# Reading a minibinder's interface with a lipocalin-like protein

Our target was a lipocalin-like domain protein from an unclassified Methyloversatilis. The site was a stretch of beta strands and neighboring loops, where aromatic and aliphatic side chains lay among charged ones.

The target sequence: MLQKSAVLKKSLFALMTAWALAAQPVAAQGAPKLDDEALSARLIGTWINPPDSPDYENFASSETYNADGSYEYREYDDNECRIVSALLKSRWHVWNGVIITEYDGGKALSDQVVSMEAERMVLRSVDDGVTAYRNRSTRCAPTTAKK

The starting design, a helical minibinder of 94 residues: MKSKKYLEKKLKKIERMLAAAPSLENKVLLIARILELMEELGLPSEEARKEALEYFREIKNSKDPDLREDVYEDFIEAGKEEVFEKFMKEVENE

Folding the sequences together gives this model.
Amino acid sequence: MLQKSAVLKKSLFALMTAWALAAQPVAAQGAPKLDDEALSARLIGTWINPPDSPDYENFASSETYNADGSYEYREYDDNECRIVSALLKSRWHVWNGVIITEYDGGKALSDQVVSMEAERMVLRSVDDGVTAYRNRSTRCAPTTAKK
Amino acid sequence: MKSKKYLEKKLKKIERMLAAAPSLENKVLLIARILELMEELGLPSEEARKEALEYFREIKNSKDPDLREDVYEDFIEAGKEEVFEKFMKEVENE
């Protein structure tokens, strides 16, 4: 019975999403399919909901993924990331192409990575299937308290 | 000004995050935001305020020597240090 889960893992592995495919130097275009290690490396940094996307709801919000596995979500009361209106700190990891933001009791928020480019990613919420767009931002990166 | 529709969607999102939150630190940040949204929406907030006081009581009584300062720093980072101070004062005066 649990062996059927292993069959699913073999199917995902067979999709050949290795980072090596993304390293093709010859004008390879589009977002290559990345394995979890490569997705995690690309994810590090700060991402915003872009103002022109369908999931933008009047003001900026940002998500910061740190190399140490820490995660920070921010809401702002402006479109320039100046006035913080909410803050949440948690942890993150990537598993099977899904970004998992870890909360207590094993409950997690999960977003499938639909595509990942250097400056833009497309996500789909596992819970409700809603597509979200994220742009990389250095401007909205939080001032780290660990300095 | 933020619209009522925006505030209602945000409240629903933050409530869902609270239901999933892994730590007391996140619970106090999220409940403080919920109270703010409820106030802006003109919604009754007595139950949420009681829940917030319970979380701040847990911080006061915590055996983790760093927790209170860590949470305080988070509220400073969010520009809400006065909210933290108000709740902590209230639970300290019980």

Every structure and binding outcome here was computed, and none was measured.

In the starting model, the binder's first helix lay against target Glu57, Phe59, Tyr73 and Glu75. Its second helix followed the target strand from Ser85 to Lys89, and its fourth offered acidic side chains to target Arg74 and Lys89. A script chose edits to the binder, and each variant was built on and compared with the best design so far, which we will call the baseline.

## Along the target's strands

The first variant combined K10H, L30Y and R33N, and against the baseline its predicted binding was far weaker. Binder Lys10 had formed a salt bridge with target Glu75, Leu30 had rested on target Leu88, and Arg33 had hydrogen-bonded to the backbone of target Ser85. The variant could not be placed reliably, so we had no new contacts to read. Removing positive charge beside an acidic surface may have contributed.

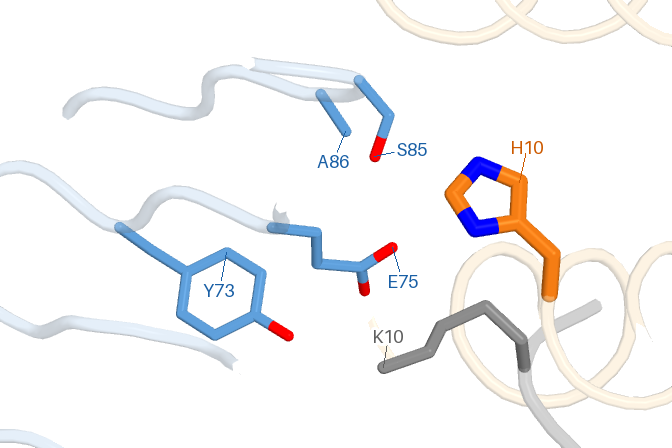
K10H near target Tyr73, Glu75 and Ser85, with the old side chain gray, the new one orange and target residues blue. Throughout, dashed lines are the polar contacts of just the one model drawn; a bond that most other predictions lack is treated as absent in the text.

Modeling suggested that, with K2I and D74L, the binder lost affinity for the target. Binder Lys2 had touched target Phe59, while binder Asp74 had paired with target Lys89. No dependable pose emerged. Leucine cannot form that salt bridge, which offered a plausible explanation, although either edit could have been responsible.

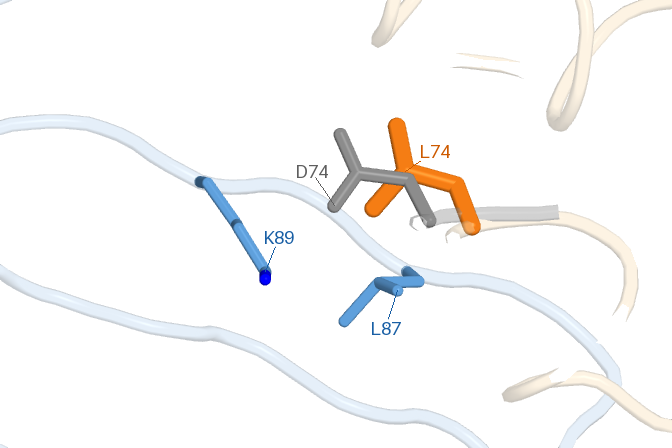
D74L beside target Leu87 and Lys89.

The variant with M17S, N26Q and R33I was predicted to be a much weaker binder than the baseline. Binder Met17 had covered target Tyr73 and Leu88, and binder Asn26 and Arg33 had hydrogen-bonded to the strand's backbone. The new arrangement was uncertain. Serine may have left a gap, and glutamine's extra carbon may have misplaced its amide.

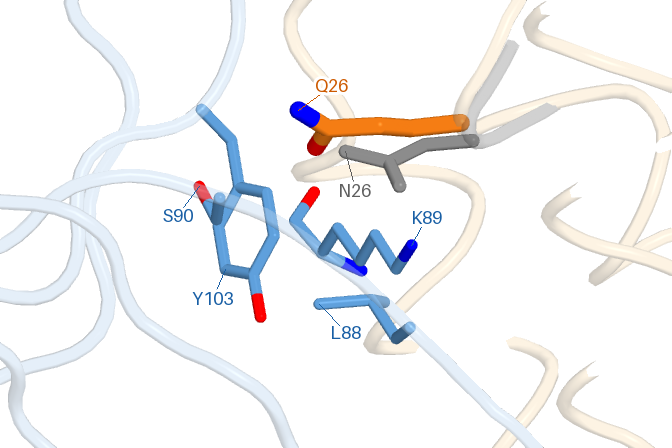
N26Q laid onto the earlier pose, near target Leu88, Lys89 and Ser90.

The variant with A19T and L29M looked, in the prediction, like a far better binder than the baseline. Binder Met29 sat on target Leu87 just as leucine had, and position 19 went from grazing target Lys107 to having no consistent partner, so the local contacts did not explain the gain.

Elsewhere, binder Lys2 and Tyr6 acquired hydrogen bonds to target Asp77, and binder Lys13 traded its bond to target Tyr73 for a salt bridge with Glu57. Binder Lys10 stopped pressing on target Glu75, and binder Lys80 lost its bond to the target's Ser85 backbone. Both edits were carried forward.

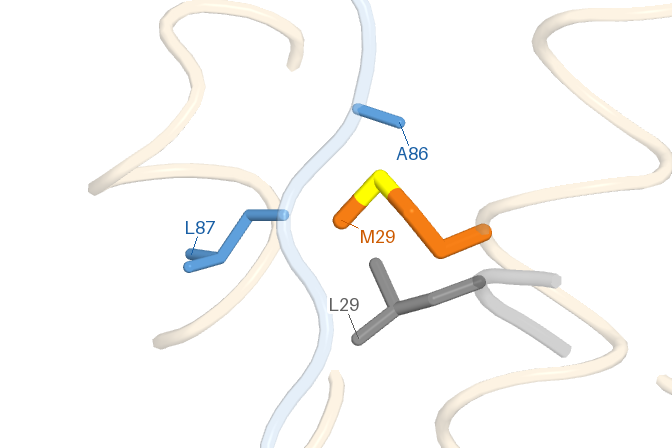
L29M beside target Ala86 and Leu87.

Next came T19E, M29L and R33I, and against the baseline predicted binding was stronger. Binder Arg33 had engaged target Asp77 and Ser85, whereas isoleucine settled against Ala86, whose small nonpolar side chain is a reasonable partner for it. The binder's restored Leu29 still met target Leu87, and its Glu19 only brushed target Asp104.

The binder also shifted: its Lys13 regained the bond to target Tyr73 and its Asp74 reached target Leu87, while its Ser23 and Leu30 left target Asp104 and Leu88, respectively. R33I had already appeared in a losing combination, so we could credit only the set. This variant became the baseline.

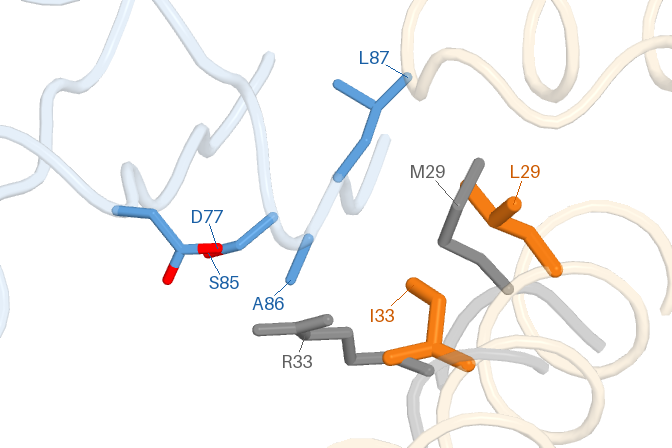
R33I and M29L with target Asp77, Ser85, Ala86 and Leu87.

With K10E, L29V and E77F, modeling suggested that the binder lost much of its affinity. In the baseline, binder Lys10 bridged target Glu75 and Asp77, so a glutamate there would probably be repelled. Phenylalanine could not keep binder Glu77's salt bridge to target Arg74, and valine might fall short of target Leu87. Without a trustworthy pose, these remained inferences.

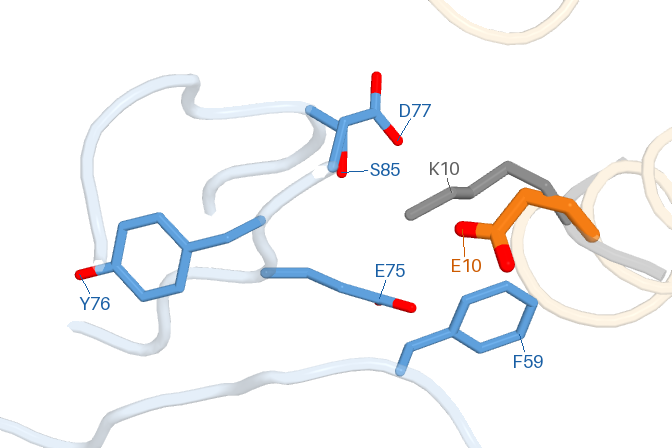
K10E laid onto the earlier pose, near target Phe59, Glu75 and Asp77.

The M17F, I33Y and E77Y variant was expected to be a far weaker binder than the baseline. Binder Phe17 kept target Tyr73 but exchanged Leu88 for Glu75 and Ala86. Binder Tyr33 spread across target Val84 to Ala86, and binder Tyr77 lay against target Arg74 without the former salt bridge. The pose moved, and binder Lys9, Lys10 and Lys13 all left target Phe59. The larger rings seemed to find contacts at the expense of the first helix's seating.

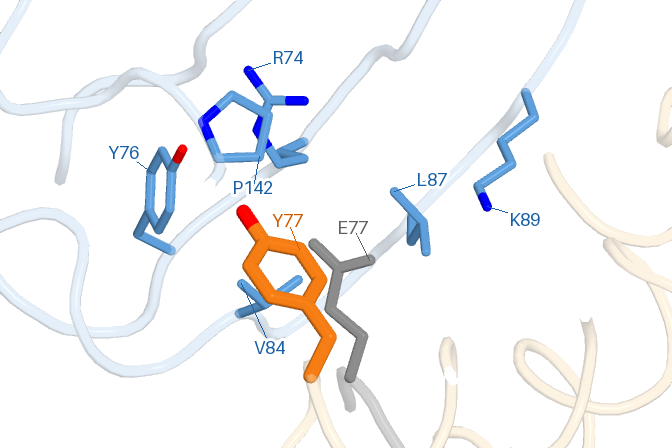
E77Y among target Arg74, Leu87, Lys89 and Pro142.

## The first helix and the target's acidic patch

The variant carrying Y6L, R16H and P22Y looked like a much worse binder than the baseline in the model. Binder Leu6 still touched target Phe59 but lacked the hydroxyl that had bonded to Asp77. In a shifted pose, binder His16 met target Val7, Leu8 and Lys10, where arginine had paired with target Glu57. Binder position 22 moved from target Leu88 and Tyr103 to Asp104 and Gly105. The new contacts apparently did not make up for the old.

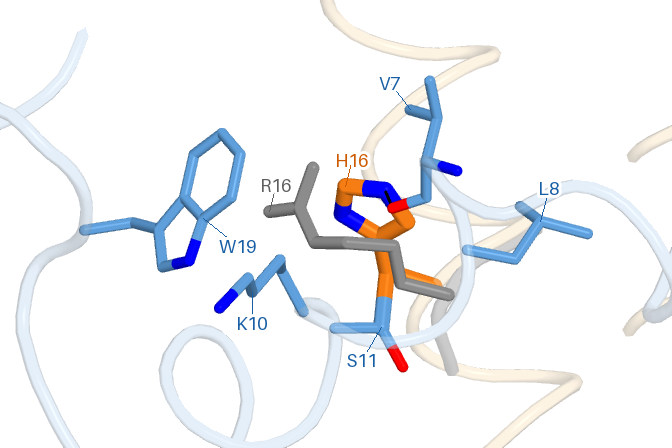
R16H near target Val7, Leu8 and Lys10, with the old binder laid onto the new pose.

For K10R, R16K and I76K versus the baseline, computed binding was far weaker. Binder Arg10 hydrogen-bonded to target Ser85 but lacked lysine's salt bridges to Glu75 and Asp77. Binder Lys16 lost arginine's link to target Glu57, and position 76 had no steady partner before or after. Binder Tyr6 also lost its bond to target Asp77. Keeping the charge did not keep the pairings, perhaps because reach and shape mattered too.

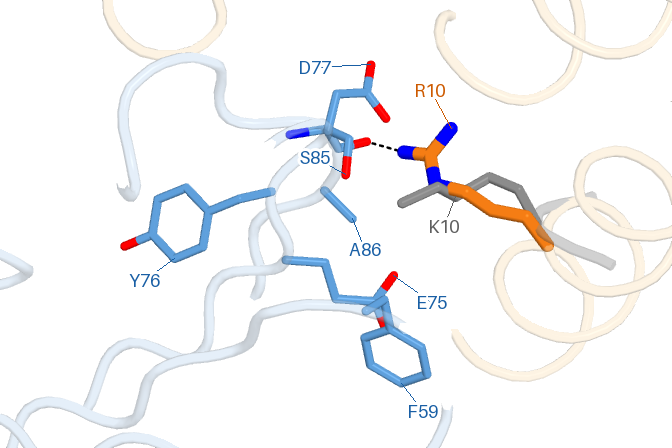
K10R with target Glu75, Asp77 and Ser85.

Modeling suggested that Y6V, R16K and I33S together cost the binder a great deal of affinity. Binder Val6 touched target Asn58 and Phe59 but could not bond to Asp77, and binder Lys16 again missed target Glu57, possibly because lysine is shorter than arginine. Binder Ser33 replaced packing against target Ala86 with a hydrogen bond to the Ser85 backbone. As the binder moved, its Lys9 and Lys13 came off target Phe59.

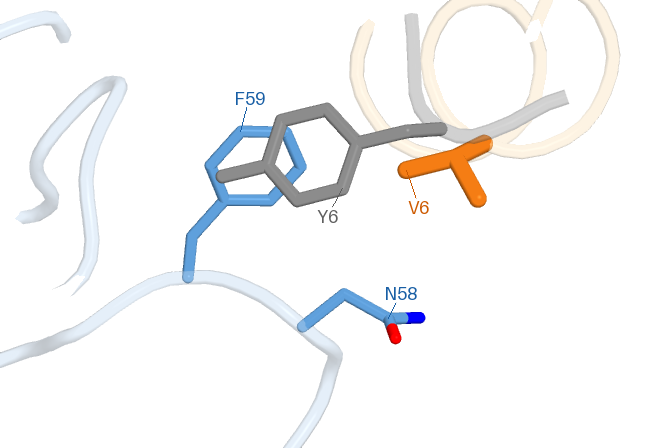
Y6V beside target Asn58 and Phe59, with the old binder laid onto the new pose.

The K10R and A20G variant was, by prediction, a much weaker binder than the baseline. This time binder Arg10 kept the salt bridges to target Glu75 and Asp77, although the pose shifted and binder Tyr6 again lost its hydrogen bond. Binder Ala20 had nestled against target Tyr103 and made a backbone-to-backbone hydrogen bond with Asp104, whereas glycine merely skimmed Tyr103. Losing the methyl group may have both removed packing and loosened the end of the helix.

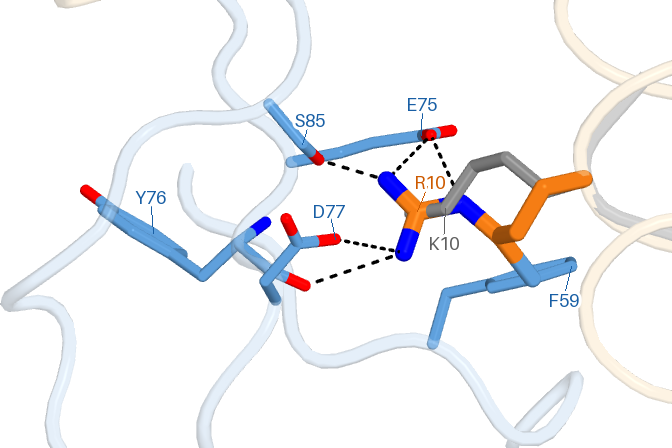
K10R near target Phe59, Glu75 and Asp77, with the old binder laid onto the new pose.

Pairing A20G with I33R gave what looked like a far worse binder than the baseline in the calculations. Binder Gly20 again lost the bond to target Asp104 and most of its contact with Tyr103. Binder Arg33 left target Ala86 for Ser85 and a salt bridge with Asp77, while binder Glu77 came near the like-charged target Glu72. A second setback with glycine cast suspicion on it, though it was never tested alone.

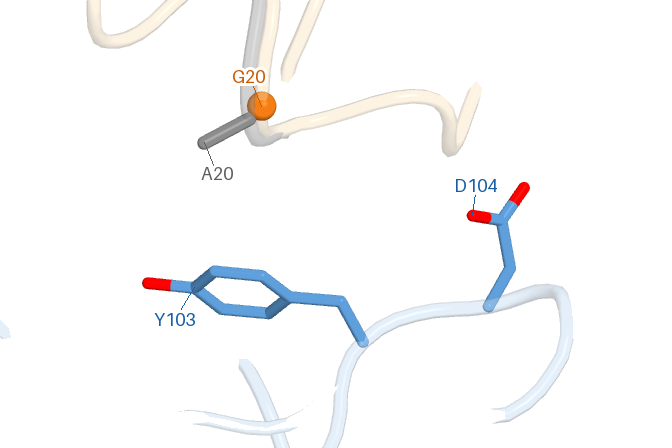
A20G beside target Tyr103 and Asp104.

## The binder's connecting loop and its second and fourth helices

With A21H and D74I, predicted binding was far weaker than for the baseline. Binder position 21 stayed marginal, grazing target Tyr103 instead of Asp104. Binder Ile74 still touched target Lys89 but lost aspartate's salt bridge and its contact with Leu87. In the altered pose, binder Pro22 left target Tyr103 and binder Glu77 no longer paired with target Arg74. Together with the earlier D74L variant, this suggested that position 74 benefited from a negative charge.

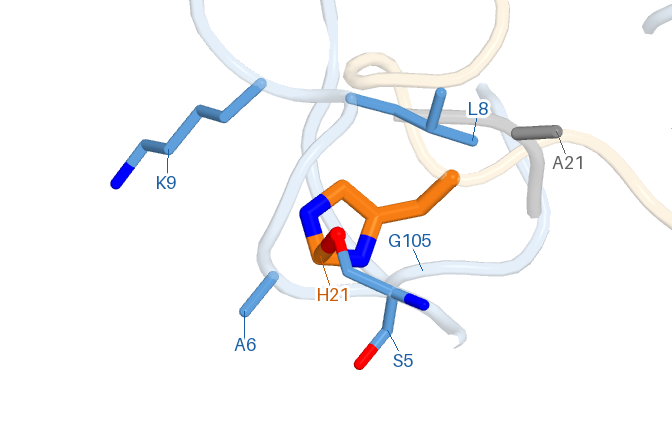
A21H near target Ser5, Ala6, Leu8 and Gly105, with the old binder laid onto the new pose.

Upon K2R, A21L and L29H, modeling suggested a large loss of affinity. Binder Lys2 had bonded to the backbone of target Asp77, Ala21 had hardly met the target, and Leu29 had leaned on target Leu87. The prediction settled on no clear placement. Polar histidine may have been a poor neighbor for that target leucine, but the edits could not be separated.

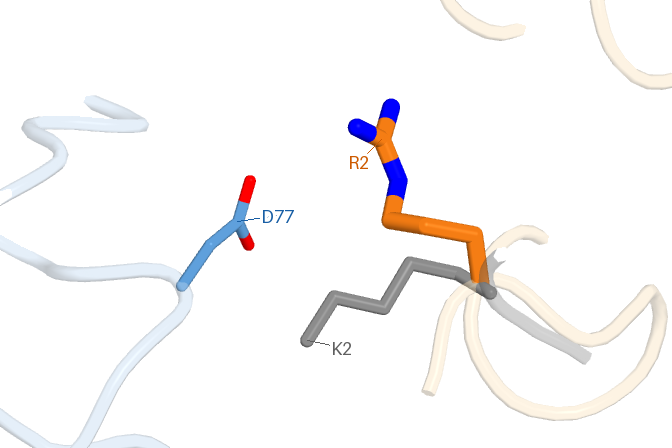
K2R laid onto the earlier pose, beside target Asp77.

The A21M, N26D and E73T variant was computed to be a far weaker binder than the baseline. Binder Asn26 had fitted against target Leu88 and Lys89, hydrogen-bonding to the latter's backbone. Binder Glu73 had touched target Lys147, and binder Ala21 was peripheral. Again there was no reliable pose. If asparagine's amide was the donor in that bond, aspartate could not have replaced it despite its similar size.

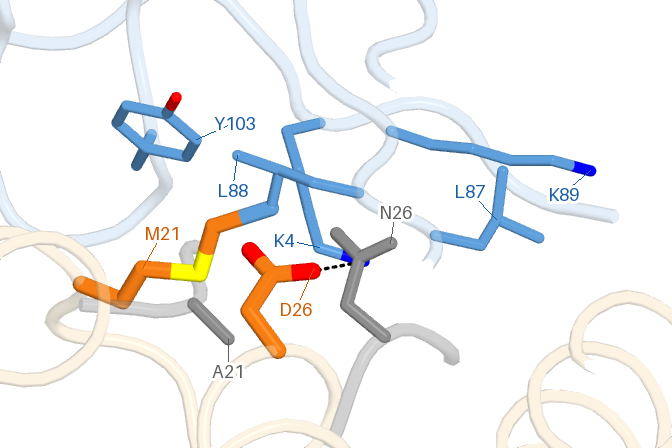
N26D and A21M with target Leu88, Lys89 and Tyr103.

The K13S and E77R variant looked like a worse binder than the baseline when modeled. Binder Ser13 still touched target Phe59 and hydrogen-bonded to Glu75, but gave up lysine's salt bridges to Glu57 and Glu75. Binder Arg77 paired with target Glu72, yet sat close to the target's positive Arg74 and Lys89. New contacts, including a salt bridge from binder Glu25 to target Lys89, may have cushioned the loss.

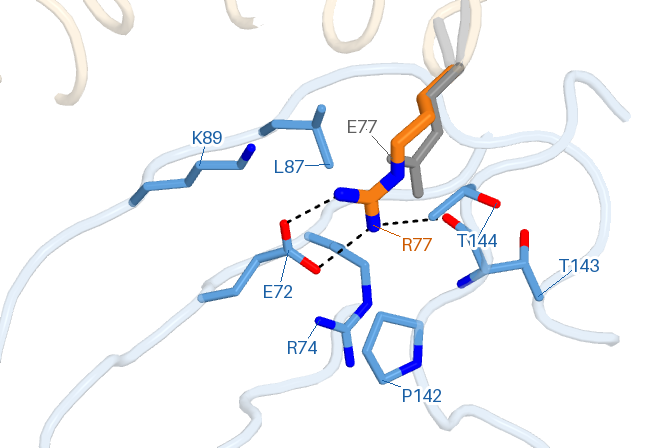
E77R among target Glu72, Arg74 and Lys89, with the old binder laid onto the new pose.

For E25D, N26M and I33M against the baseline, the prediction was much weaker binding. Binder Glu25 had only brushed target Lys89, binder Asn26 had bonded to that residue's backbone, and binder Ile33 had covered target Ala86. The complex was too uncertain to show new contacts. Methionine lacks asparagine's amide, so losing that hydrogen bond was one plausible cause.

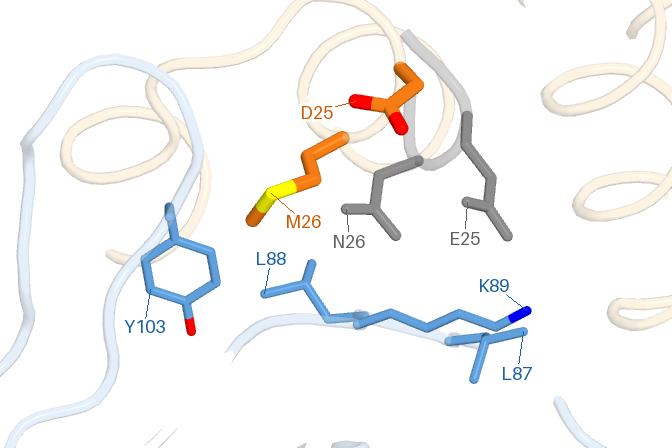
N26M and E25D near target Leu87, Leu88, Lys89 and Tyr103.

## The interface as a whole

The best design overall was the variant made by T19E, M29L and R33I. It differed from the start only by A19E and R33I, yet was predicted to bind far better, with a confidently modeled interface.

Its sequence: MKSKKYLEKKLKKIERMLEAAPSLENKVLLIAIILELMEELGLPSEEARKEALEYFREIKNSKDPDLREDVYEDFIEAGKEEVFEKFMKEVENE

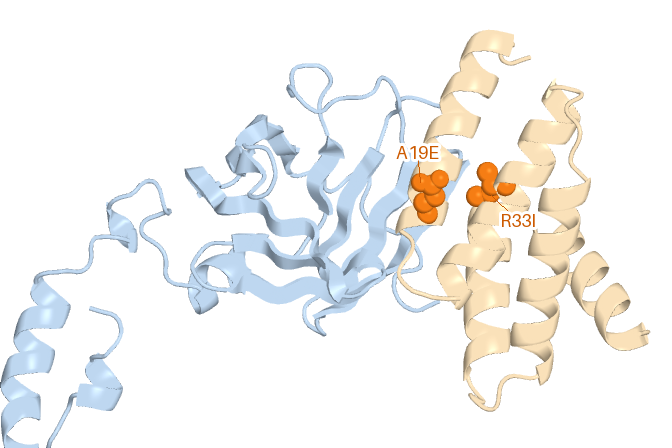
The final complex, with the target pale blue, the binder pale orange and the side chains that differ from the start as orange spheres.

So what did this target want from a binder? Because edits always came in groups, the preferences at single positions were inferences. On the binder's first helix, the predictions favored Lys10, Lys13 and Arg16 facing target Glu57, Glu75 and Asp77, with binder Tyr6 offering a ring to target Phe59 and a hydroxyl to Asp77.

In the middle, they favored modest nonpolar side chains on the binder: Met17, Ala20 and Pro22 against target Tyr73, Leu88 and Tyr103, and binder Leu29 and Ile33 against target Leu87 and Ala86. Methionine also served at position 29. Binder Asn26 supplied an amide to the strand's backbone, and the acidic binder residues Asp74 and Glu77 answered target Lys89 and Arg74.

The predictions disfavored combinations that removed or reversed those charges, swapped lysine and arginine on the first helix, put glycine at binder position 20, replaced Asn26, or crowded the middle of the interface with aromatic rings.